Editing a nanobody against a DUF2283 domain-containing protein

The starting design was a nanobody (VHH) that lay with its CDR3 along a strand of the target, a DUF2283 domain-containing protein from Bacteroidota. Every structure and every effect on binding described here was predicted by computation, not measured.

Target sequence: MKYRIDIGSPVDYEELVAYVIINGQQVALINQDKGSNAVMVELLDTHANGKGVEFDVLIEALQKAKKILLG

Starting nanobody: QVQLQESGGGLVQAGGSLRLSCAASGSLFRRADMGWYRQAPGKEREQVAGITTGGIINYADSVKGRFTISRDNDTVYLQMNSLKPEDTAVYYCAAIFHEPGRFDYTIFYWGQGTQVTVSS

Predicted structure:
């Protein structure tokens, strides 16, 4: 298991949100409150799990999360 | 798109019962493992019960014998009997997807949650 994607409806957001989890840690949140043509990423601190996350794993997870969120 | 809507929460006295329902929309729910999770204030979200696409059921030790998960066509249920104050939490329905042939990621779809409050 390289990553997990959680899709939910947190109260602070207007639309569905995707969370990216790597090594059991939430590393990013993707929202579409500015529309599907302006998907935004909120980055979270990953230093607590050592020296970050694997580059290619992060890129793939973000791309997958966006695809799932937008359909 | 998968959308989940929980219902059936509320206030109940200790020893009482509630039945939670989770309506799933979209054709993908038939290929999903389903679960009920709960989160009390200040605690991490924990699985309460799960049911796989093949019908295999599991329960958290704290609810075994008191809670029953079931599913029909497009709805998942949690029957909660002999409720205790420590069962107080927001209860979430989850649909868990695995892409065929891919074991390198998992997708969880979460509902908005329904509050269960058990008074003494």

Residues are numbered sequentially along each chain, not by an antibody scheme. The binder's Asp104, Thr106, Phe108 and framework residue Trp110 made backbone hydrogen bonds along the target from Lys2 to Ile7, as neighbouring strands do in a sheet. Between them, the binder's Tyr105, Ile107 and Tyr109 reached a target helix carrying Lys64 and Ile68. On that helix, target Lys64 formed a salt bridge with binder Glu99, and target Glu60 with binder Arg102. Each variant was made from and compared with the working design, meaning the best one so far.

1. F103L+T106N+F108H, all in CDR3, ranked far worse than the starting design. Binder Phe103 had only grazed target Met1, while Thr106 and Phe108 had paired with the target strand, their side chains resting on its Met1, Arg4 and Asp6. The variant could not be placed reliably on the target, and the loss could not be assigned to any one edit.

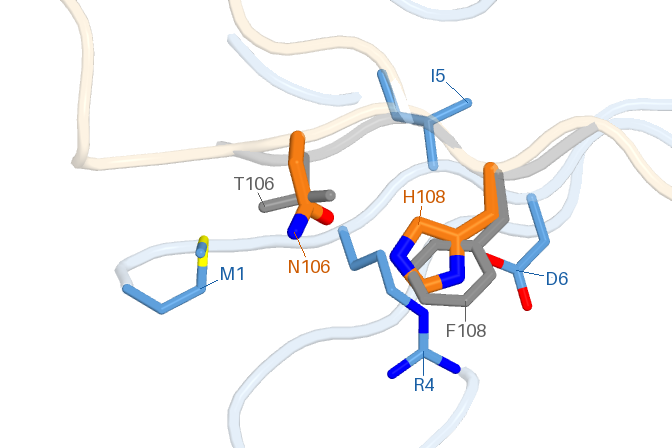
F108H and T106N are shown with target Met1, Arg4, Ile5 and Asp6, with old side chains in gray, new ones in orange and target residues in blue. Only one of the repeated predictions is pictured each time, with dashes for its possible hydrogen bonds; the discussion ignores those that don't recur across predictions.

2. F108L lowered predicted affinity. Like phenylalanine, leucine lay against target Arg4 and Asp6 and kept the backbone bonds to Ile5 and Ile7. The binder's Gln1 also gained a hydrogen bond to the backbone of target Ile68. No lost contact explained the drop, though a flat ring may cover this face of the strand better than a smaller, branched side chain.

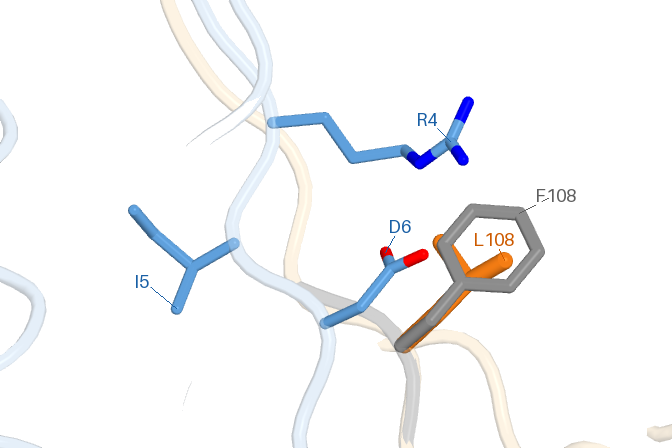
F108L is shown beside target Arg4, Ile5 and Asp6.

3. With T106Y, the nanobody was predicted to bind worse. Tyrosine still touched target Met1 and kept the backbone bond to Ile5, but the bond to Tyr3 disappeared. The bulky ring may have disturbed the strand pairing, a cost that a new salt bridge between binder Asp104 and target Lys2 apparently did not repay.

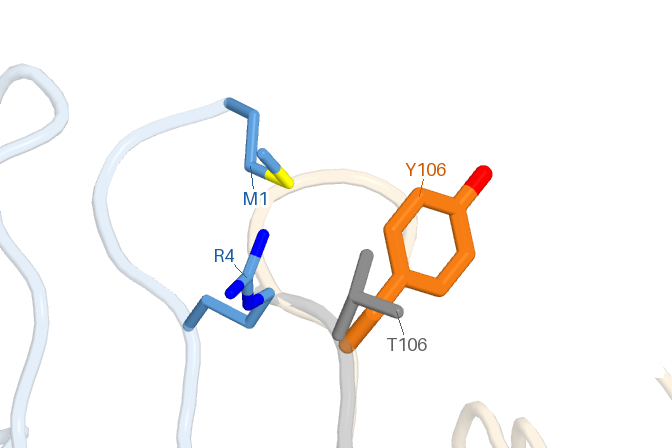
T106Y is shown with target Met1 and Arg4.

4. I107V increased predicted affinity, and this variant became the working design. Both side chains rested against Ile68 on the target helix, so the contacts did not reveal the cause. Valine keeps the hydrophobic, beta-branched character that suits a strand and is one carbon smaller, which may have let it fit more easily.

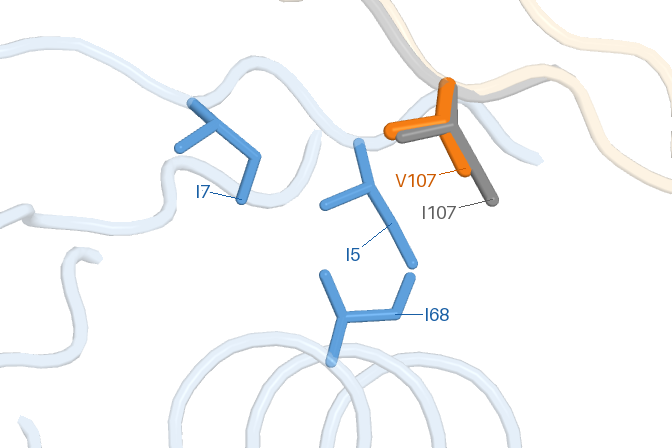
I107V is shown among target Ile5, Ile7 and Ile68.

5. D104I was predicted to be tolerated, ranking about level with the working design, and was not kept. Isoleucine removed a negative charge near target Glu60 and leaned on Met1 instead of Lys2, holding the backbone bond to Lys2 but not to Tyr3. Binder Arg102 gained a salt bridge to target Asp56, and binder Phe103 reached target Lys2 and Tyr3. However, target Lys64 lost its polar bonds to binder Glu99 and Tyr105. Gains and losses seemed to cancel.

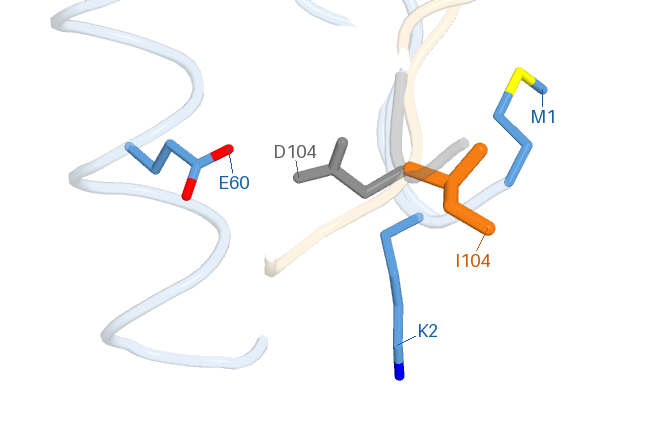
D104I is shown near target Met1, Lys2 and Glu60.

6. For E99Q+V107M+F108K, predicted affinity was much lower. Gln99 gave up the salt bridge to target Lys64, while Met107 stayed against target Ile68. Lys108 kept its backbone bonds but put a positive charge beside target Arg4, where the aromatic ring had lain. Binder Asp104 also lost its backbone bond to target Tyr3, although Arg102 and Phe103 of the binder gained contacts. Charge repulsion was a plausible contributor, but its share was not isolated.

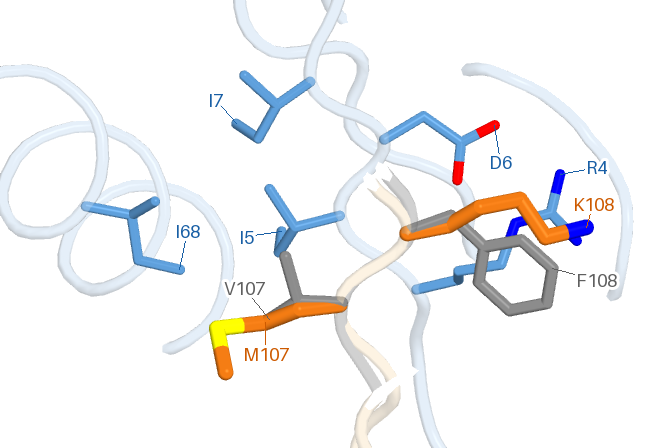
F108K and V107M are shown with target Arg4, Ile5, Asp6, Ile7 and Ile68.

7. E99K+D104W+V107T was predicted to be severely damaging. No dependable complex emerged, leaving only the old contacts to reason from. The edits reversed the charge that had paired with target Lys64, put a large ring at the position by target Lys2, and added a hydroxyl where valine had met target Ile68. Any of these could have contributed.

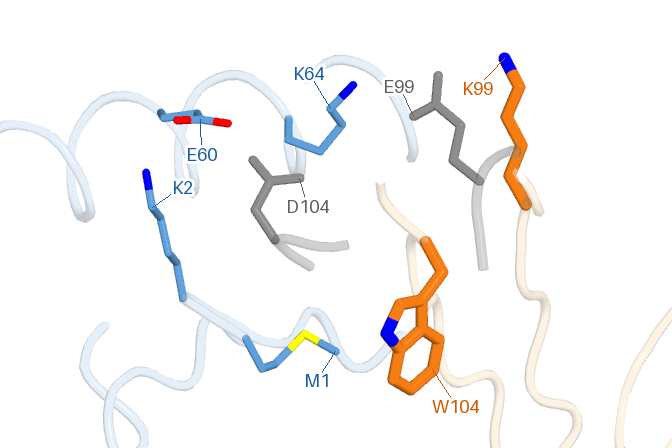
D104W and E99K are laid onto the earlier design's pose, with target Met1, Lys2, Glu60 and Lys64.

8. Y105K sharply decreased predicted affinity. The tyrosine had lain against target Tyr3 and Lys64, hydrogen bonding to the latter and so linking strand and helix. With lysine there, the nanobody's position on the target became uncertain. Losing the ring probably removed important packing, and a positive charge next to target Lys64 may have added to the harm.

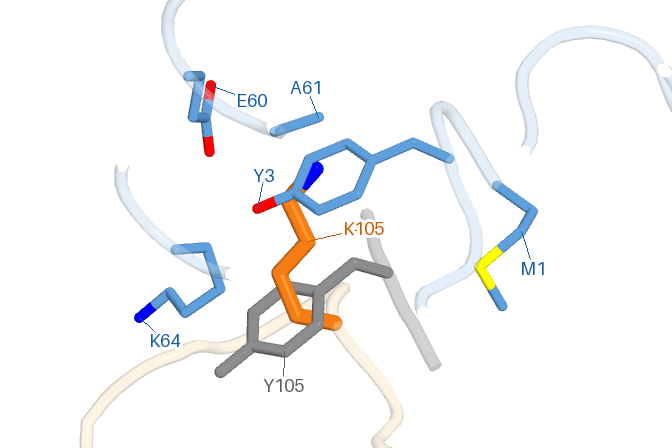
Y105K is laid onto the earlier design's pose, near target Tyr3, Glu60, Ala61 and Lys64.

9. R102P ranked better and was carried forward alongside I107V. Arginine had formed a salt bridge with target Glu60 but had also sat near the like charge of Lys64, whereas proline simply rested on Glu60. The neighbouring binder residue, Phe103, now settled against target Lys2, Tyr3 and Asp56. Binder Glu99 lost its salt bridge, and binder Asp104 lost its packing on target Lys2 and its backbone bond to Tyr3. Proline restricts the backbone and may have favored a loop shape whose packing outweighed those losses.

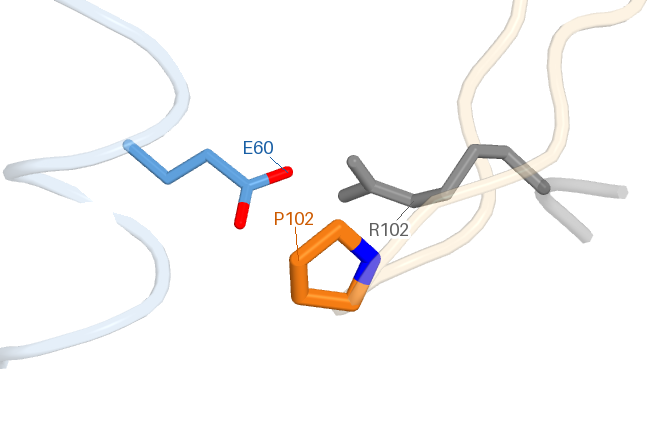
R102P is shown beside target Glu60, with the old binder laid onto the new pose.

10. The F103M+Y105T+T106A variant was predicted to bind far worse. Met103 kept the phenylalanine's partners and added a backbone bond to target Lys2. Thr105, however, reached only target Tyr3, where tyrosine in the working design also touched Ile5 and Lys64. Ala106 lost the backbone bond to target Tyr3, and binder Pro102 left target Glu60. Thinner packing and weaker strand pairing probably outweighed the gains, which included the return of binder Glu99's salt bridge.

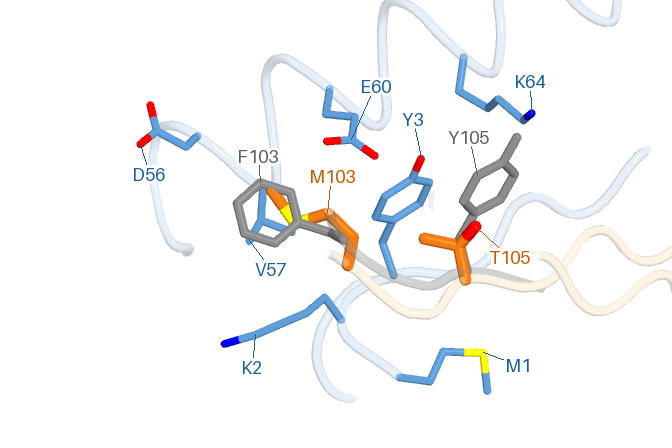
F103M and Y105T are shown with target Lys2, Tyr3, Asp56, Val57, Glu60 and Lys64.

11. Predicted affinity fell steeply with V107Q. Valine had met target Ile68, and the glutamine variant gave no trustworthy arrangement of the two proteins. A longer side chain ending in a polar amide was probably a poor match for this hydrophobic spot, where it would struggle to find hydrogen-bond partners.

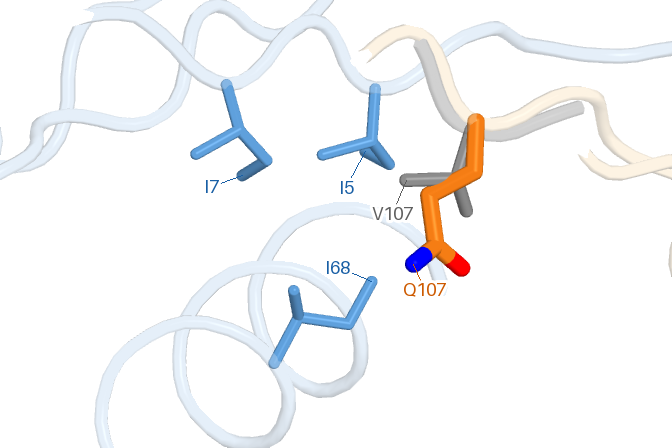
V107Q is shown with target Ile5, Ile7 and Ile68.

12. F103Y+D104L+V107I ranked worse. The contacts offered no explanation: Tyr103 covered the same target patch as phenylalanine, Leu104 kept the backbone bond to target Lys2, and Ile107 still met target Ile68. The return to isoleucine undid the favorable edit of variant 4, which made it a reasonable suspect, though it was not tested alone in this background.

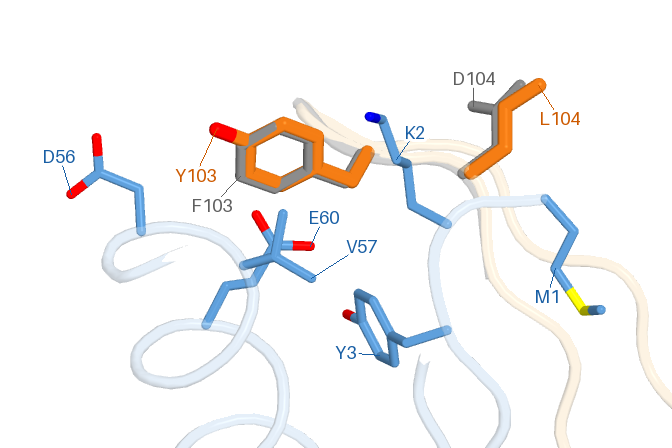
F103Y and D104L are shown with target Met1, Lys2, Tyr3, Asp56, Val57 and Glu60.

13. Y105W was predicted to be highly damaging. Yet tryptophan retained the tyrosine's contacts with target Tyr3, Ile5 and Lys64 and added Ile68, while binder Asp104 regained its backbone bond to target Tyr3. These contacts did not account for the result. The larger ring may have fitted awkwardly between strand and helix even while touching more of the target.

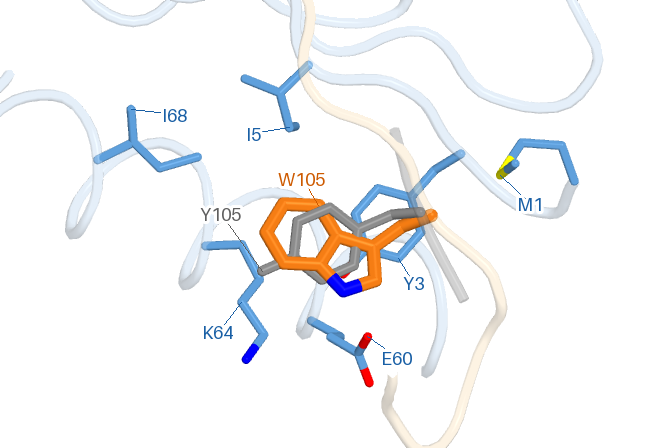
Y105W is shown among target Tyr3, Ile5, Glu60, Lys64 and Ile68.

14. T106G+V107I+Y109V left predicted affinity far lower. Gly106 kept its backbone bonds but had no side chain to lay on target Met1. Ile107 still touched target Ile68, whereas Val109 lost that residue and held only target Ile7. Binder Tyr105 lost contact with target Ile5, while binder Asp104 picked up target Met1. A more flexible strand and reduced hydrophobic packing may both have mattered.

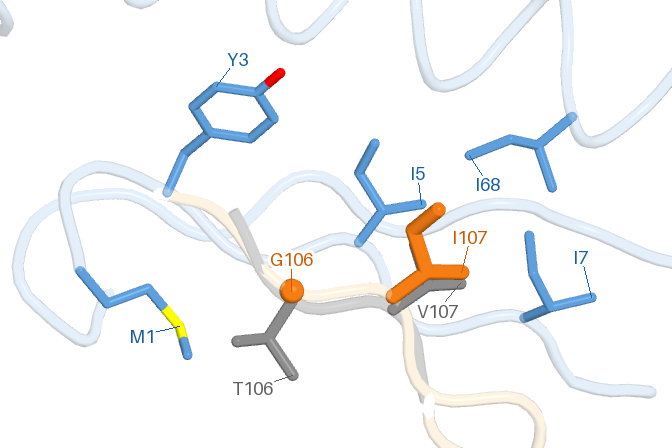
T106G and V107I are shown with target Met1, Tyr3, Ile5, Ile7 and Ile68.

15. With F103Y, predicted affinity was essentially unchanged, and the working design stayed as it was. Tyrosine lay on target Lys2, Tyr3, Asp56, Val57 and Glu60, just as phenylalanine had, although binder Pro102 lost contact with Glu60. The patch seemed to accept the hydroxyl without rewarding it, which suggested that the loss in variant 12 involved its other edits.

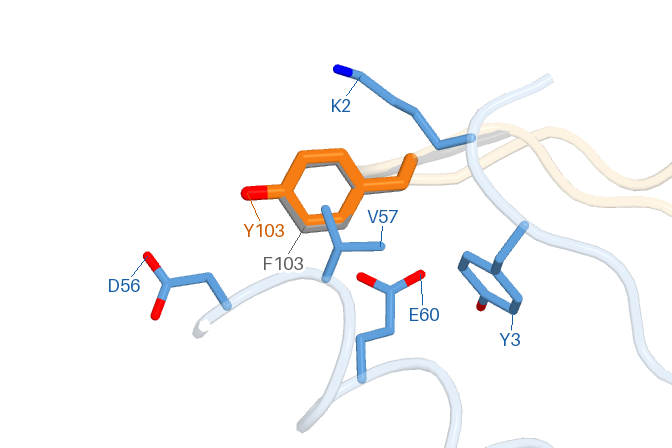
F103Y is shown with target Lys2, Tyr3, Asp56, Val57 and Glu60.

16. E99Y+F103Y+T106D was predicted to bind better, and all three edits entered the working design. Binder position 99 had no stable target contact before or after, and Tyr103 kept the same patch. Asp106, like threonine, touched target Met1 and paired with the backbone of Tyr3 and Ile5. Binder Tyr105 lost contact with target Ile5. None of this explained the gain. Since F103Y alone had been neutral, the benefit probably involved E99Y, T106D or the combination.

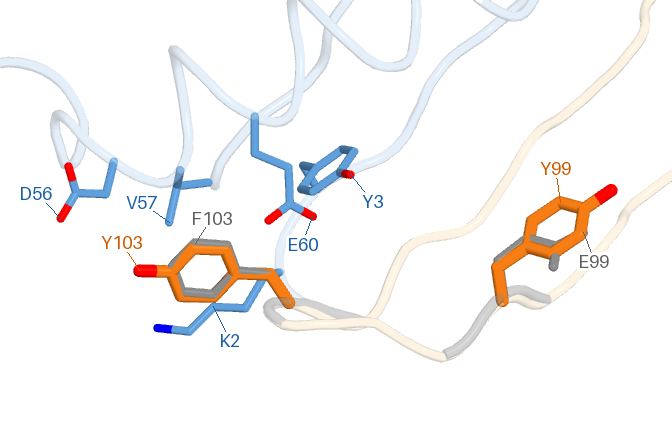
F103Y and E99Y are shown with target Lys2, Tyr3, Asp56, Val57 and Glu60.

17. P102H+Y105Q+V107W ranked far worse, and no convincing bound position was found. The edits removed the proline on target Glu60, took away the ring between target Tyr3 and Lys64, and put a very large side chain where valine had met target Ile68. Each position had been sensitive to single edits, so the damage may have had several sources.

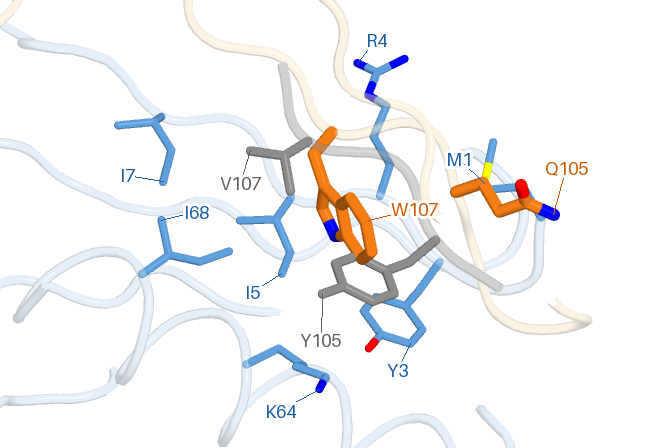
V107W and Y105Q are laid onto the earlier design's pose, with target Tyr3, Ile5, Ile7, Lys64 and Ile68.

The best design overall was variant 16, which carried E99Y+R102P+F103Y+T106D+I107V relative to the start. Its predicted affinity was far higher than that of the starting design, and its interface was modelled with confidence.

Final nanobody: QVQLQESGGGLVQAGGSLRLSCAASGSLFRRADMGWYRQAPGKEREQVAGITTGGIINYADSVKGRFTISRDNDTVYLQMNSLKPEDTAVYYCAAIFHYPGPYDYDVFYWGQGTQVTVSS

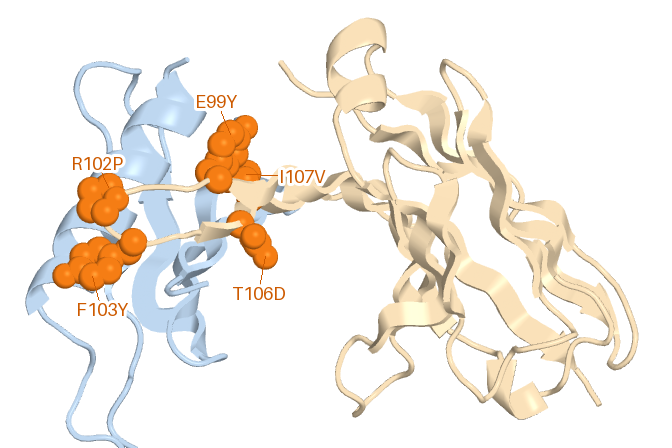
The whole final complex is shown with the target in pale blue, the binder in pale orange and the side chains that differ from the start as orange spheres.

Against this target, the predictions favor a binder that pairs its backbone with the target from Lys2 to Ile7, here through binder positions 104, 106, 108 and 110. Along that strand, they prefer phenylalanine to leucine at 108, over target Arg4 and Asp6. Threonine or aspartate suits position 106, beside target Met1. Binder Trp110, on target Asp6, was never varied.

Toward the helix, the predictions favor tyrosine at binder position 105, between target Tyr3 and Lys64, and a small hydrophobic valine at 107, against target Ile68. Binder Tyr109, on target Ile7, is worth retaining, though it was replaced only alongside other edits. Just before the strand, they favor proline at 102, by target Glu60, and accept phenylalanine or tyrosine at 103, on the patch around target Tyr3 and Val57.

The clearest things to avoid are lysine or tryptophan at binder position 105, a polar glutamine at 107 and a bulky tyrosine at 106. Combined edits also argue, less directly, against a positive charge beside target Arg4 and against trimming binder positions 105, 106 and 109 to small side chains. Overall, the predictions favor continuous strand pairing and side chains of fitting size over simply adding contacts or salt bridges.